A binder for this site on the UPF0235 protein Mmar10_0052, from Alphaproteobacteria, faces a surface of mixed chemistry. Its helices and adjoining loops set long, charged side chains among small nonpolar ones, and covering the nonpolar patches risks cutting the charges off from water. The binder here is a nanobody (VHH). All structures and binding outcomes below come from computation, not experiment.

Target sequence: MISVSSDAIAVQVRLAPGASRDCLAGSQADAAERHYLVARVRAIPEKGKANAALIALLARQLGIPKRDIDVIRGATSRMKTVRISANGPEQDRIVAQLEAFADERTPD

Starting nanobody sequence: EVQLVESGGGLVQPGRSLTLSCAASGFISDLGFVGWYRQAPGKQRELVAAIWGEVTKYADSVKGRFTISRDNAKNSIYLQMNSLRPEDTALYYCAAAMYYDRNFYWGQGTQVTVSS

Residues are numbered sequentially along each chain, without an antibody numbering scheme. At the start, binder Phe33 in CDR1 rests against target Arg93. In CDR2, Trp52 covers target Ala96, Gln97 and Ala100, while Lys57 pairs with target Glu99. In CDR3, Tyr100 meets target Gly63 and Ile64, Arg102 pairs with target Asp68 and Glu90, and Phe104 lies over target Pro89, Glu90 and Arg93. Framework residues Tyr37 and Trp106 also reach target Pro89.

## Candidate 1: F33Q and Y100E

With F33Q and Y100E, predicted affinity falls far below that of the starting design. The swaps remove one ring from target Arg93 and another from target Gly63 and Ile64. Polar replacements may cover these surfaces poorly, but the complex cannot be modelled reliably and neither swap is isolated.

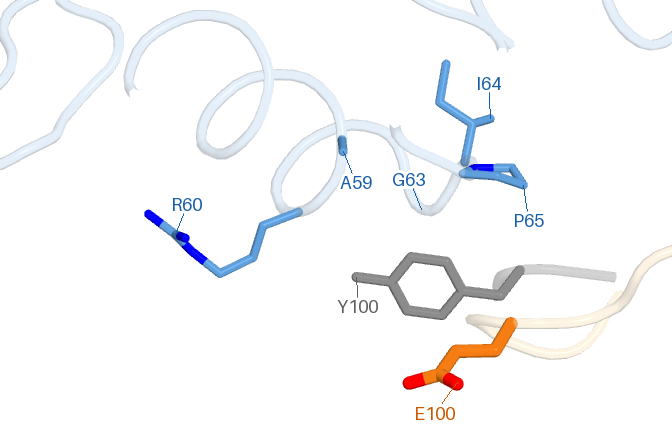
Y100E overlaid on the earlier pose, with the old side chain gray, the new one orange, and target residues including Gly63 and Ile64 blue. The close-ups each come from a single predicted structure, whose polar contacts are dashed; some don't hold up in repeat predictions, and the text doesn't count them.

## Candidate 2: F33Y

F33Y alone is expected to give a weaker binder. It adds only a hydroxyl to the ring lying against target Arg93. That polar group may be hard to accommodate, although no dependable pose confirms this.

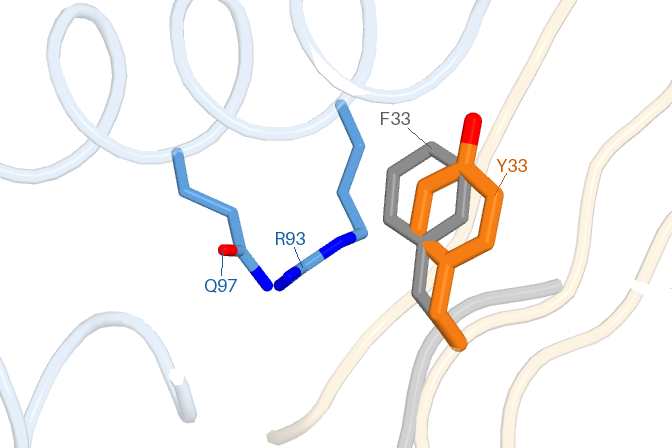
F33Y overlaid on the earlier pose beside target Arg93 and Gln97.

## Candidate 3: F104P

F104P lowers predicted affinity. Proline probably cannot match the ring's coverage of target Pro89, Glu90 and Arg93, and it may bend CDR3 as well. Its own contacts are uncertain.

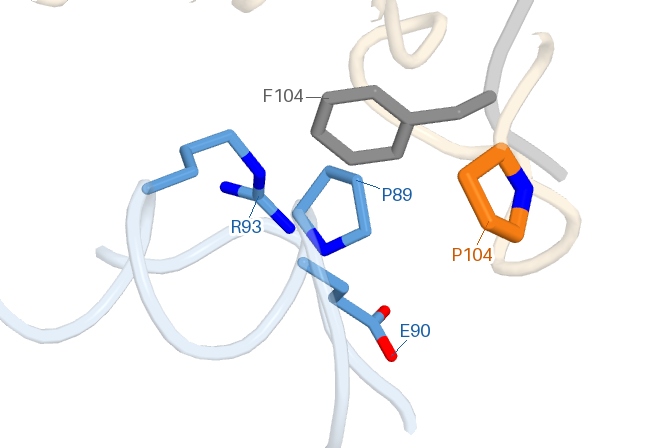
F104P beside target Pro89, Glu90 and Arg93.

## Candidate 4: R102Y

The R102Y candidate is expected to be a much weaker binder. Although close to the like charge of target Arg93, the arginine forms salt bridges with target Asp68 and Glu90 and hydrogen-bonds to the backbone of target Ser85. A bulky neutral ring may fit badly here, but its placement is unresolved.

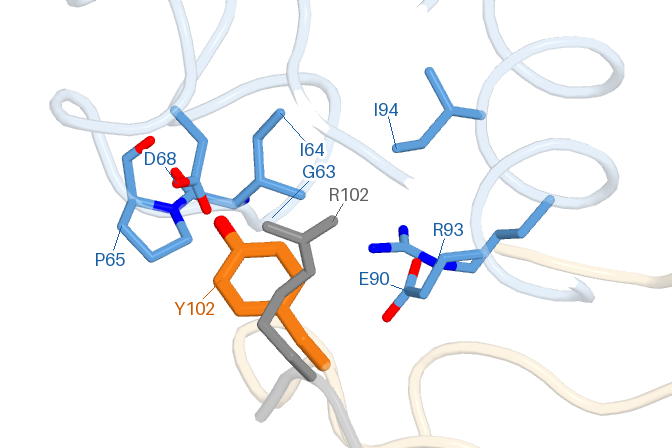
R102Y overlaid on the earlier pose near target Asp68, Glu90 and Arg93.

## Candidate 5: Y99R

After Y99R in CDR3, predicted affinity falls. The tyrosine only grazes target Gly63 and the variant has no trustworthy pose, so the contacts leave this loss unexplained.

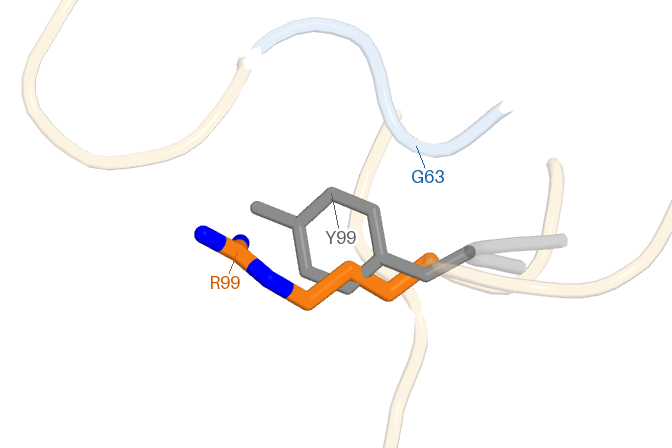
Y99R overlaid on the earlier pose next to target Gly63.

## Candidate 6: W52Y and Y100F

Together, W52Y and Y100F leave predicted affinity about the same. In a shifted pose, binder Tyr52 still covers target Ala96, Gln97 and Ala100 and adds a hydrogen bond to that glutamine. Binder Phe100, however, no longer holds target Gly63 and Ile64. Gains and losses may cancel, and the start remains the best design so far.

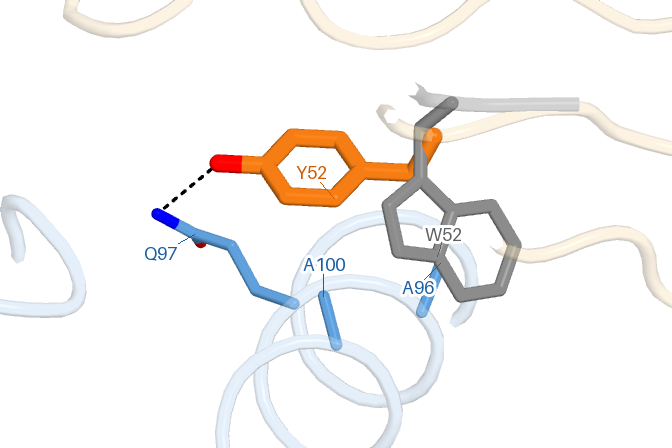
W52Y near target Ala96, Gln97 and Ala100, with the old binder overlaid on the new pose.

## Candidate 7: F33E and Y100M

Combining F33E with Y100M sharply reduces predicted affinity. Glutamate could in principle pair with target Arg93, and methionine could lie against target Ile64, but no reliable pose supports either idea. As in the first candidate, losing both rings may be costly.

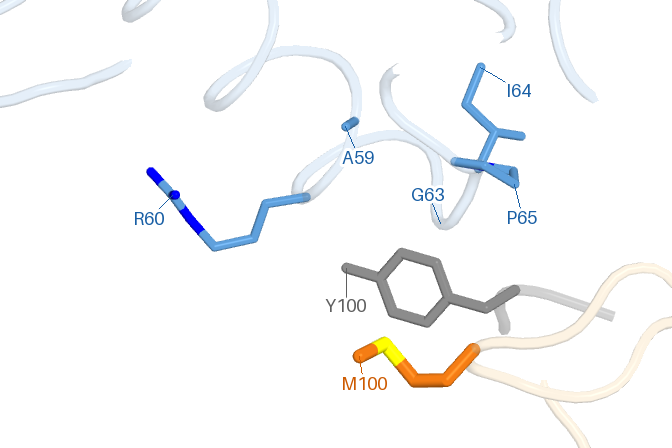
Y100M overlaid on the earlier pose near target Gly63, Ile64 and Pro65.

## Candidate 8: G32W and V55R

With G32W in CDR1 and V55R in CDR2, predicted affinity rises. Glycine has no stable contact, whereas the new Trp32 lies against target Ala96 and Gln97. Valine only brushes target Ala100, while the new Arg55 rests on it and forms a salt bridge with target Asp103. The pose shifts, taking binder Trp52 off target Gln97 and Ala100. Added coverage, charge pairing or both could explain the gain, and both swaps are carried forward.

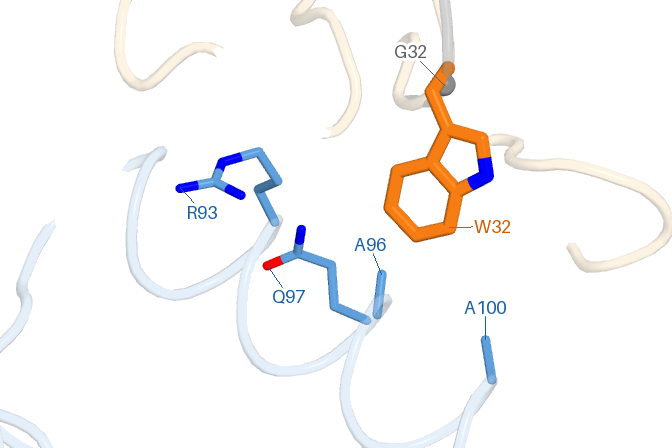
G32W near target Arg93, Ala96 and Gln97, with the old binder overlaid on the new pose.

## Candidate 9: F104P

Applied to the new best design so far, F104P is expected to make a far weaker binder. It removes the ring from target Pro89 and Arg93 and again yields no credible pose, reinforcing the inference that proline is a poor fit here.

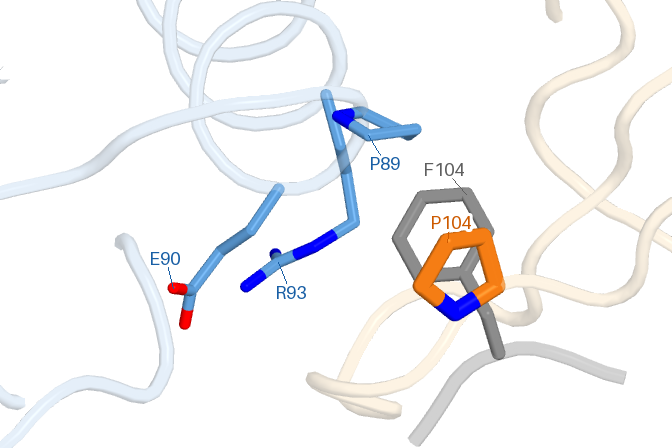
F104P with target Pro89, Glu90 and Arg93.

## Candidate 10: F33L and F104L

Pairing F33L with F104L brings predicted affinity down. Binder Leu33 keeps target Arg93 and Ala96 but loses Asp92, while binder Leu104 still meets target Pro89 and Arg93. Flat rings may cover this helix better than branched side chains, though the pose also moves and neither swap can be singled out.

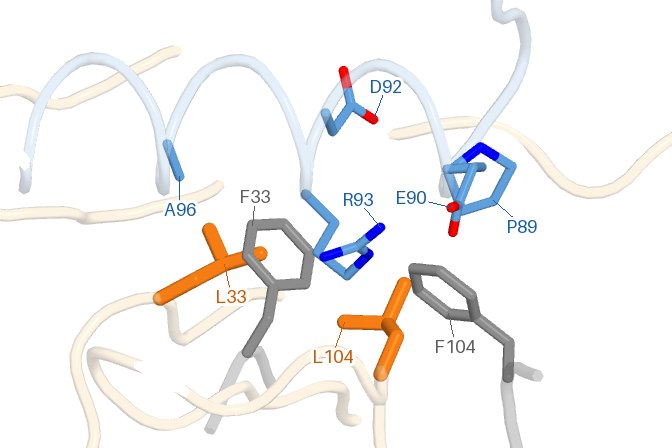
F33L and F104L near target Pro89, Asp92, Arg93 and Ala96.

## Candidate 11: K57Y

K57Y raises predicted affinity substantially. In the best design so far, the lysine merely skims target Val95, whereas tyrosine settles against target Ala96. Alanine's small side chain plausibly lets a ring lie close to the helix. The pose shifts too: binder Trp32 and Phe33 leave that alanine, the former gaining target Leu62 and Gly63 and the latter target Gln97. K57Y is kept.

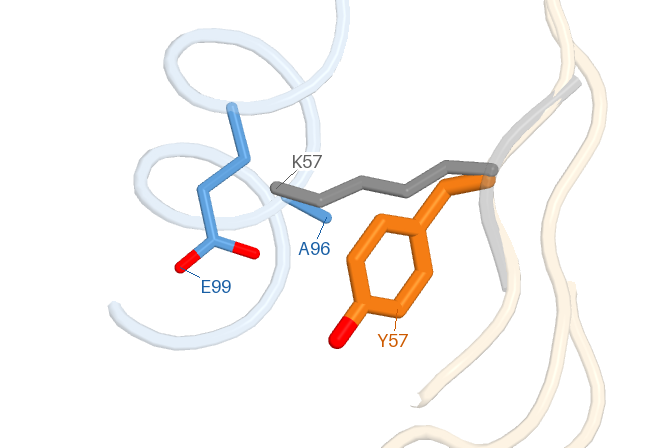
K57Y near target Ala96 and Glu99, with the old binder overlaid on the new pose.

## Candidate 12: Y57V

The Y57V candidate is expected to be a weaker binder. Valine touches target Ala100 as well as Ala96, but binder Trp32 loses target Gln97, and binder Tyr37 and Leu47 no longer rest against target Asp92. The ring may therefore help seat the wider interface.

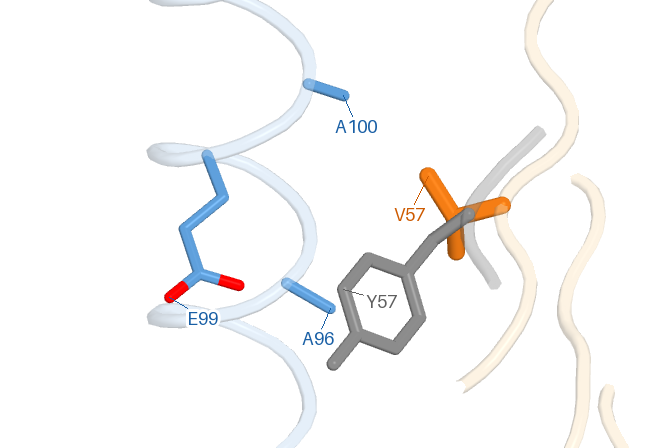
Y57V beside target Ala96, Glu99 and Ala100.

## Candidate 13: Y57F

With Y57F, predicted affinity is essentially unchanged. Phenylalanine meets target Ala96 as tyrosine does, suggesting that the hydroxyl contributes little. The best design so far retains Tyr57.

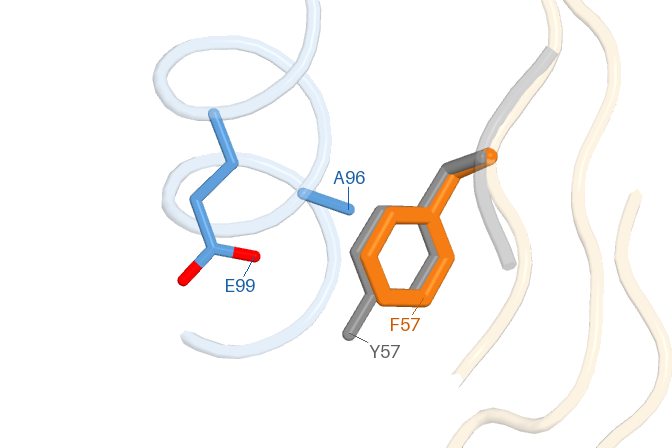
Y57F beside target Ala96 and Glu99.

## Candidate 14: Y57L

Y57L causes a steep fall in predicted affinity. No reliable pose shows what replaces the ring's contact with target Ala96. Since phenylalanine is tolerated, the position appears to need aromatic shape in addition to nonpolar character.

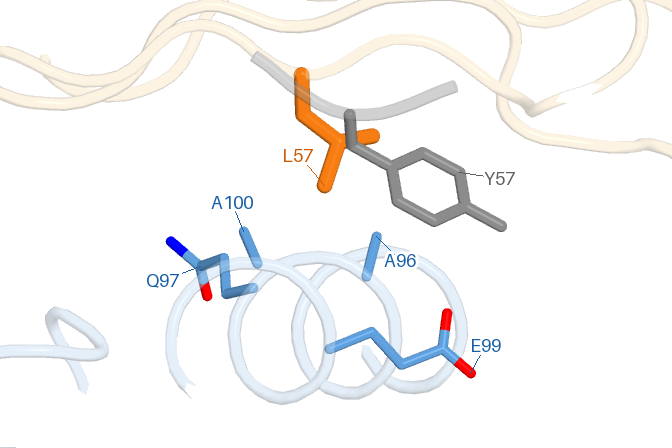
Y57L near target Ala96, Gln97, Glu99 and Ala100.

## Candidate 15: R102P

R102P is expected to yield a stronger binder. Proline gives up the salt bridges to target Asp68 and Glu90 and only brushes the latter. Meanwhile, binder Tyr37 switches its hydrogen bond from the backbone of target Pro89 to target Asp92. These contacts do not readily explain the gain. Proline may stiffen CDR3 in a useful shape, which tyrosine at this position would not do. R102P joins the best design so far.

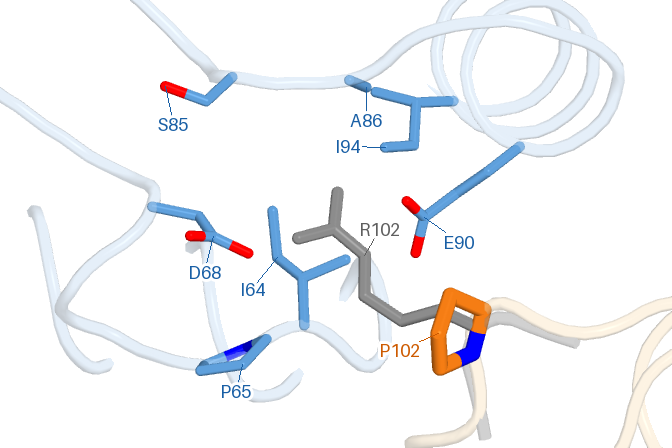
R102P near target Ile64, Asp68, Ser85 and Glu90.

## Candidate 16: W52Y and P102R

When W52Y accompanies P102R, predicted affinity drops sharply. A smaller ring replaces the tryptophan on target Gln97 and Ala100, arginine returns to CDR3, and the resulting pose is uncertain. Undoing the proline swap probably contributes, but the share due to W52Y is unknown.

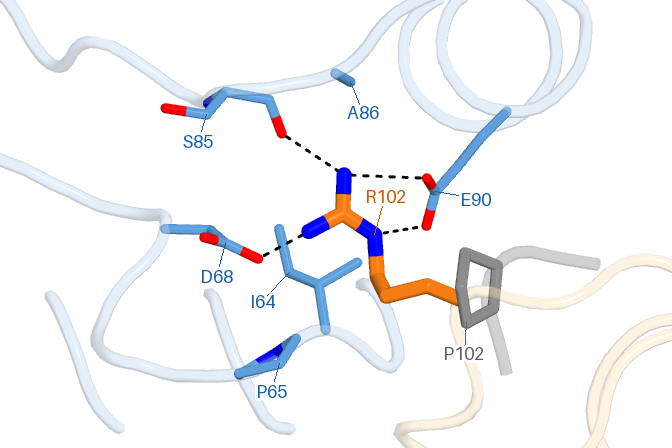
P102R near target Asp68, Ser85 and Glu90.

## Candidate 17: Y57L

Y57L, now alongside binder Pro102, is again expected to give a much weaker binder. Leucine does reach target Ala96, but binder Trp32 loses target Arg93, binder Phe33 loses target Gln97, and binder Tyr37 loses its hydrogen bond to target Asp92. As with valine, the local contact survives while others loosen.

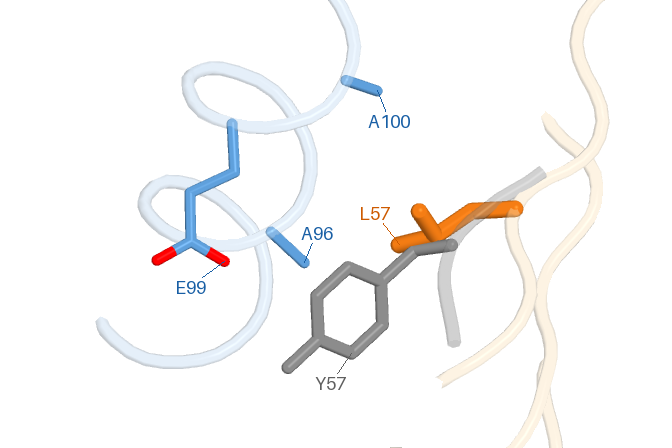
Y57L beside target Ala96, Glu99 and Ala100.

## Candidate 18: W32G and P102R

W32G with P102R greatly lowers predicted affinity. Glycine forfeits the tryptophan's contacts with target Leu62, Gly63, Arg93 and Gln97, and the pose shifts. Arginine regains its salt bridges to target Asp68 and Glu90, which evidently do not compensate. Both swaps may contribute to the loss.

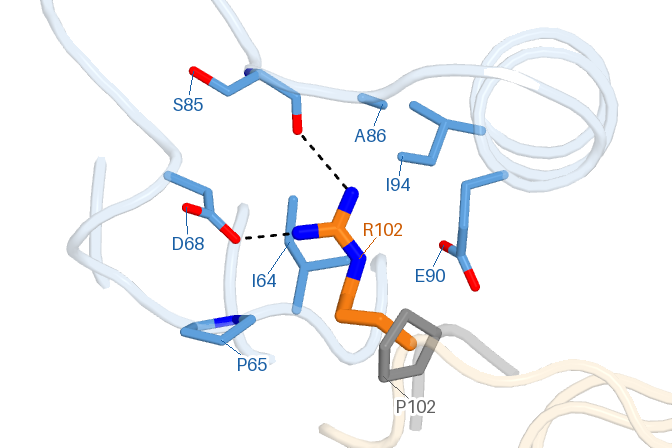
P102R with target Ile64, Asp68, Ser85 and Glu90.

## Candidate 19: W52Y and R55I

The candidate carrying W52Y and R55I is expected to be a far weaker binder. In the best design so far, Trp52 covers target Gln97 and Ala100, while Arg55 lies against target Phe101 and pairs with target Glu104. Isoleucine cannot make that salt bridge, a plausible cost, but the swaps are not separated and the new pose is unreliable.

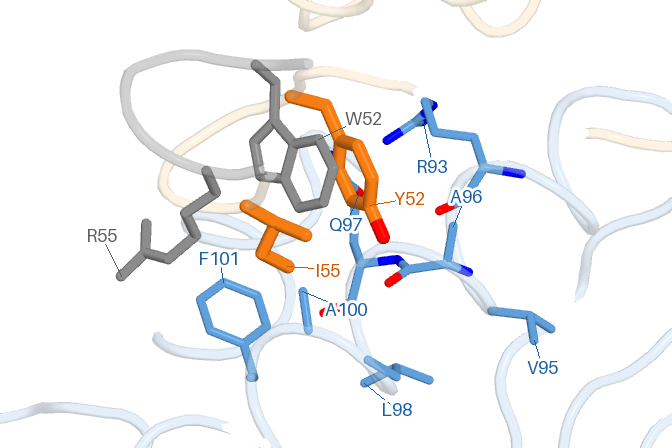
W52Y and R55I overlaid on the earlier pose near target Gln97, Ala100 and Phe101.

## The final design

Candidate 15 is the best overall. It carries G32W, V55R, K57Y and R102P, has a confidently modelled interface, and is expected to be a much stronger binder than the start.

Final nanobody sequence: EVQLVESGGGLVQPGRSLTLSCAASGFISDLWFVGWYRQAPGKQRELVAAIWGERTYYADSVKGRFTISRDNAKNSIYLQMNSLRPEDTALYYCAAAMYYDPNFYWGQGTQVTVSS

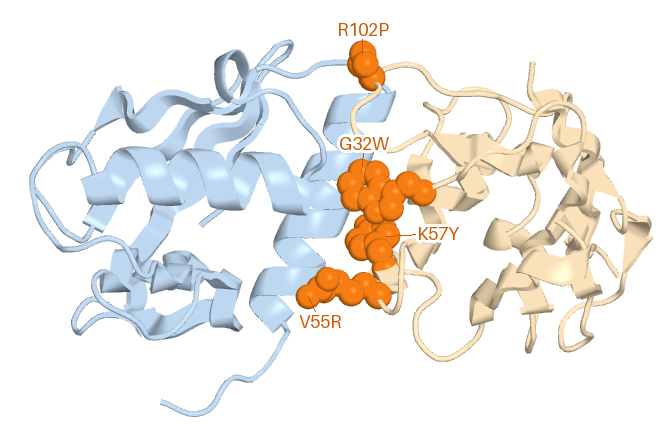
The whole final complex, with the target pale blue, the binder pale orange, and side chains that differ from the start as orange spheres.

## What this target wants

The predictions favor a largely aromatic binding face. In CDR1, Trp32 spans target Leu62, Gly63, Arg93 and Gln97, with Phe33 beside it. In CDR2, position 57 does best with tyrosine or phenylalanine against target Ala96, while Trp52 covers target Gln97 and Ala100 and Arg55 offers a positive charge to target Glu104. The evidence for binder positions 32, 52 and 55 comes only from paired swaps.

In CDR3, the predictions favor Tyr99 and Tyr100 around target Gly63, Phe104 over target Pro89, Glu90 and Arg93, and proline at position 102, even at the cost of salt bridges. Framework Tyr37 and Trp106, never varied, complete the interface at target Asp92 and Pro89.

On the binder, the predictions argue against tyrosine at 33 or 102, lysine, valine or leucine at 57, arginine at 99, proline at 104, and removing the ring at 33 together with that at 100 or 104.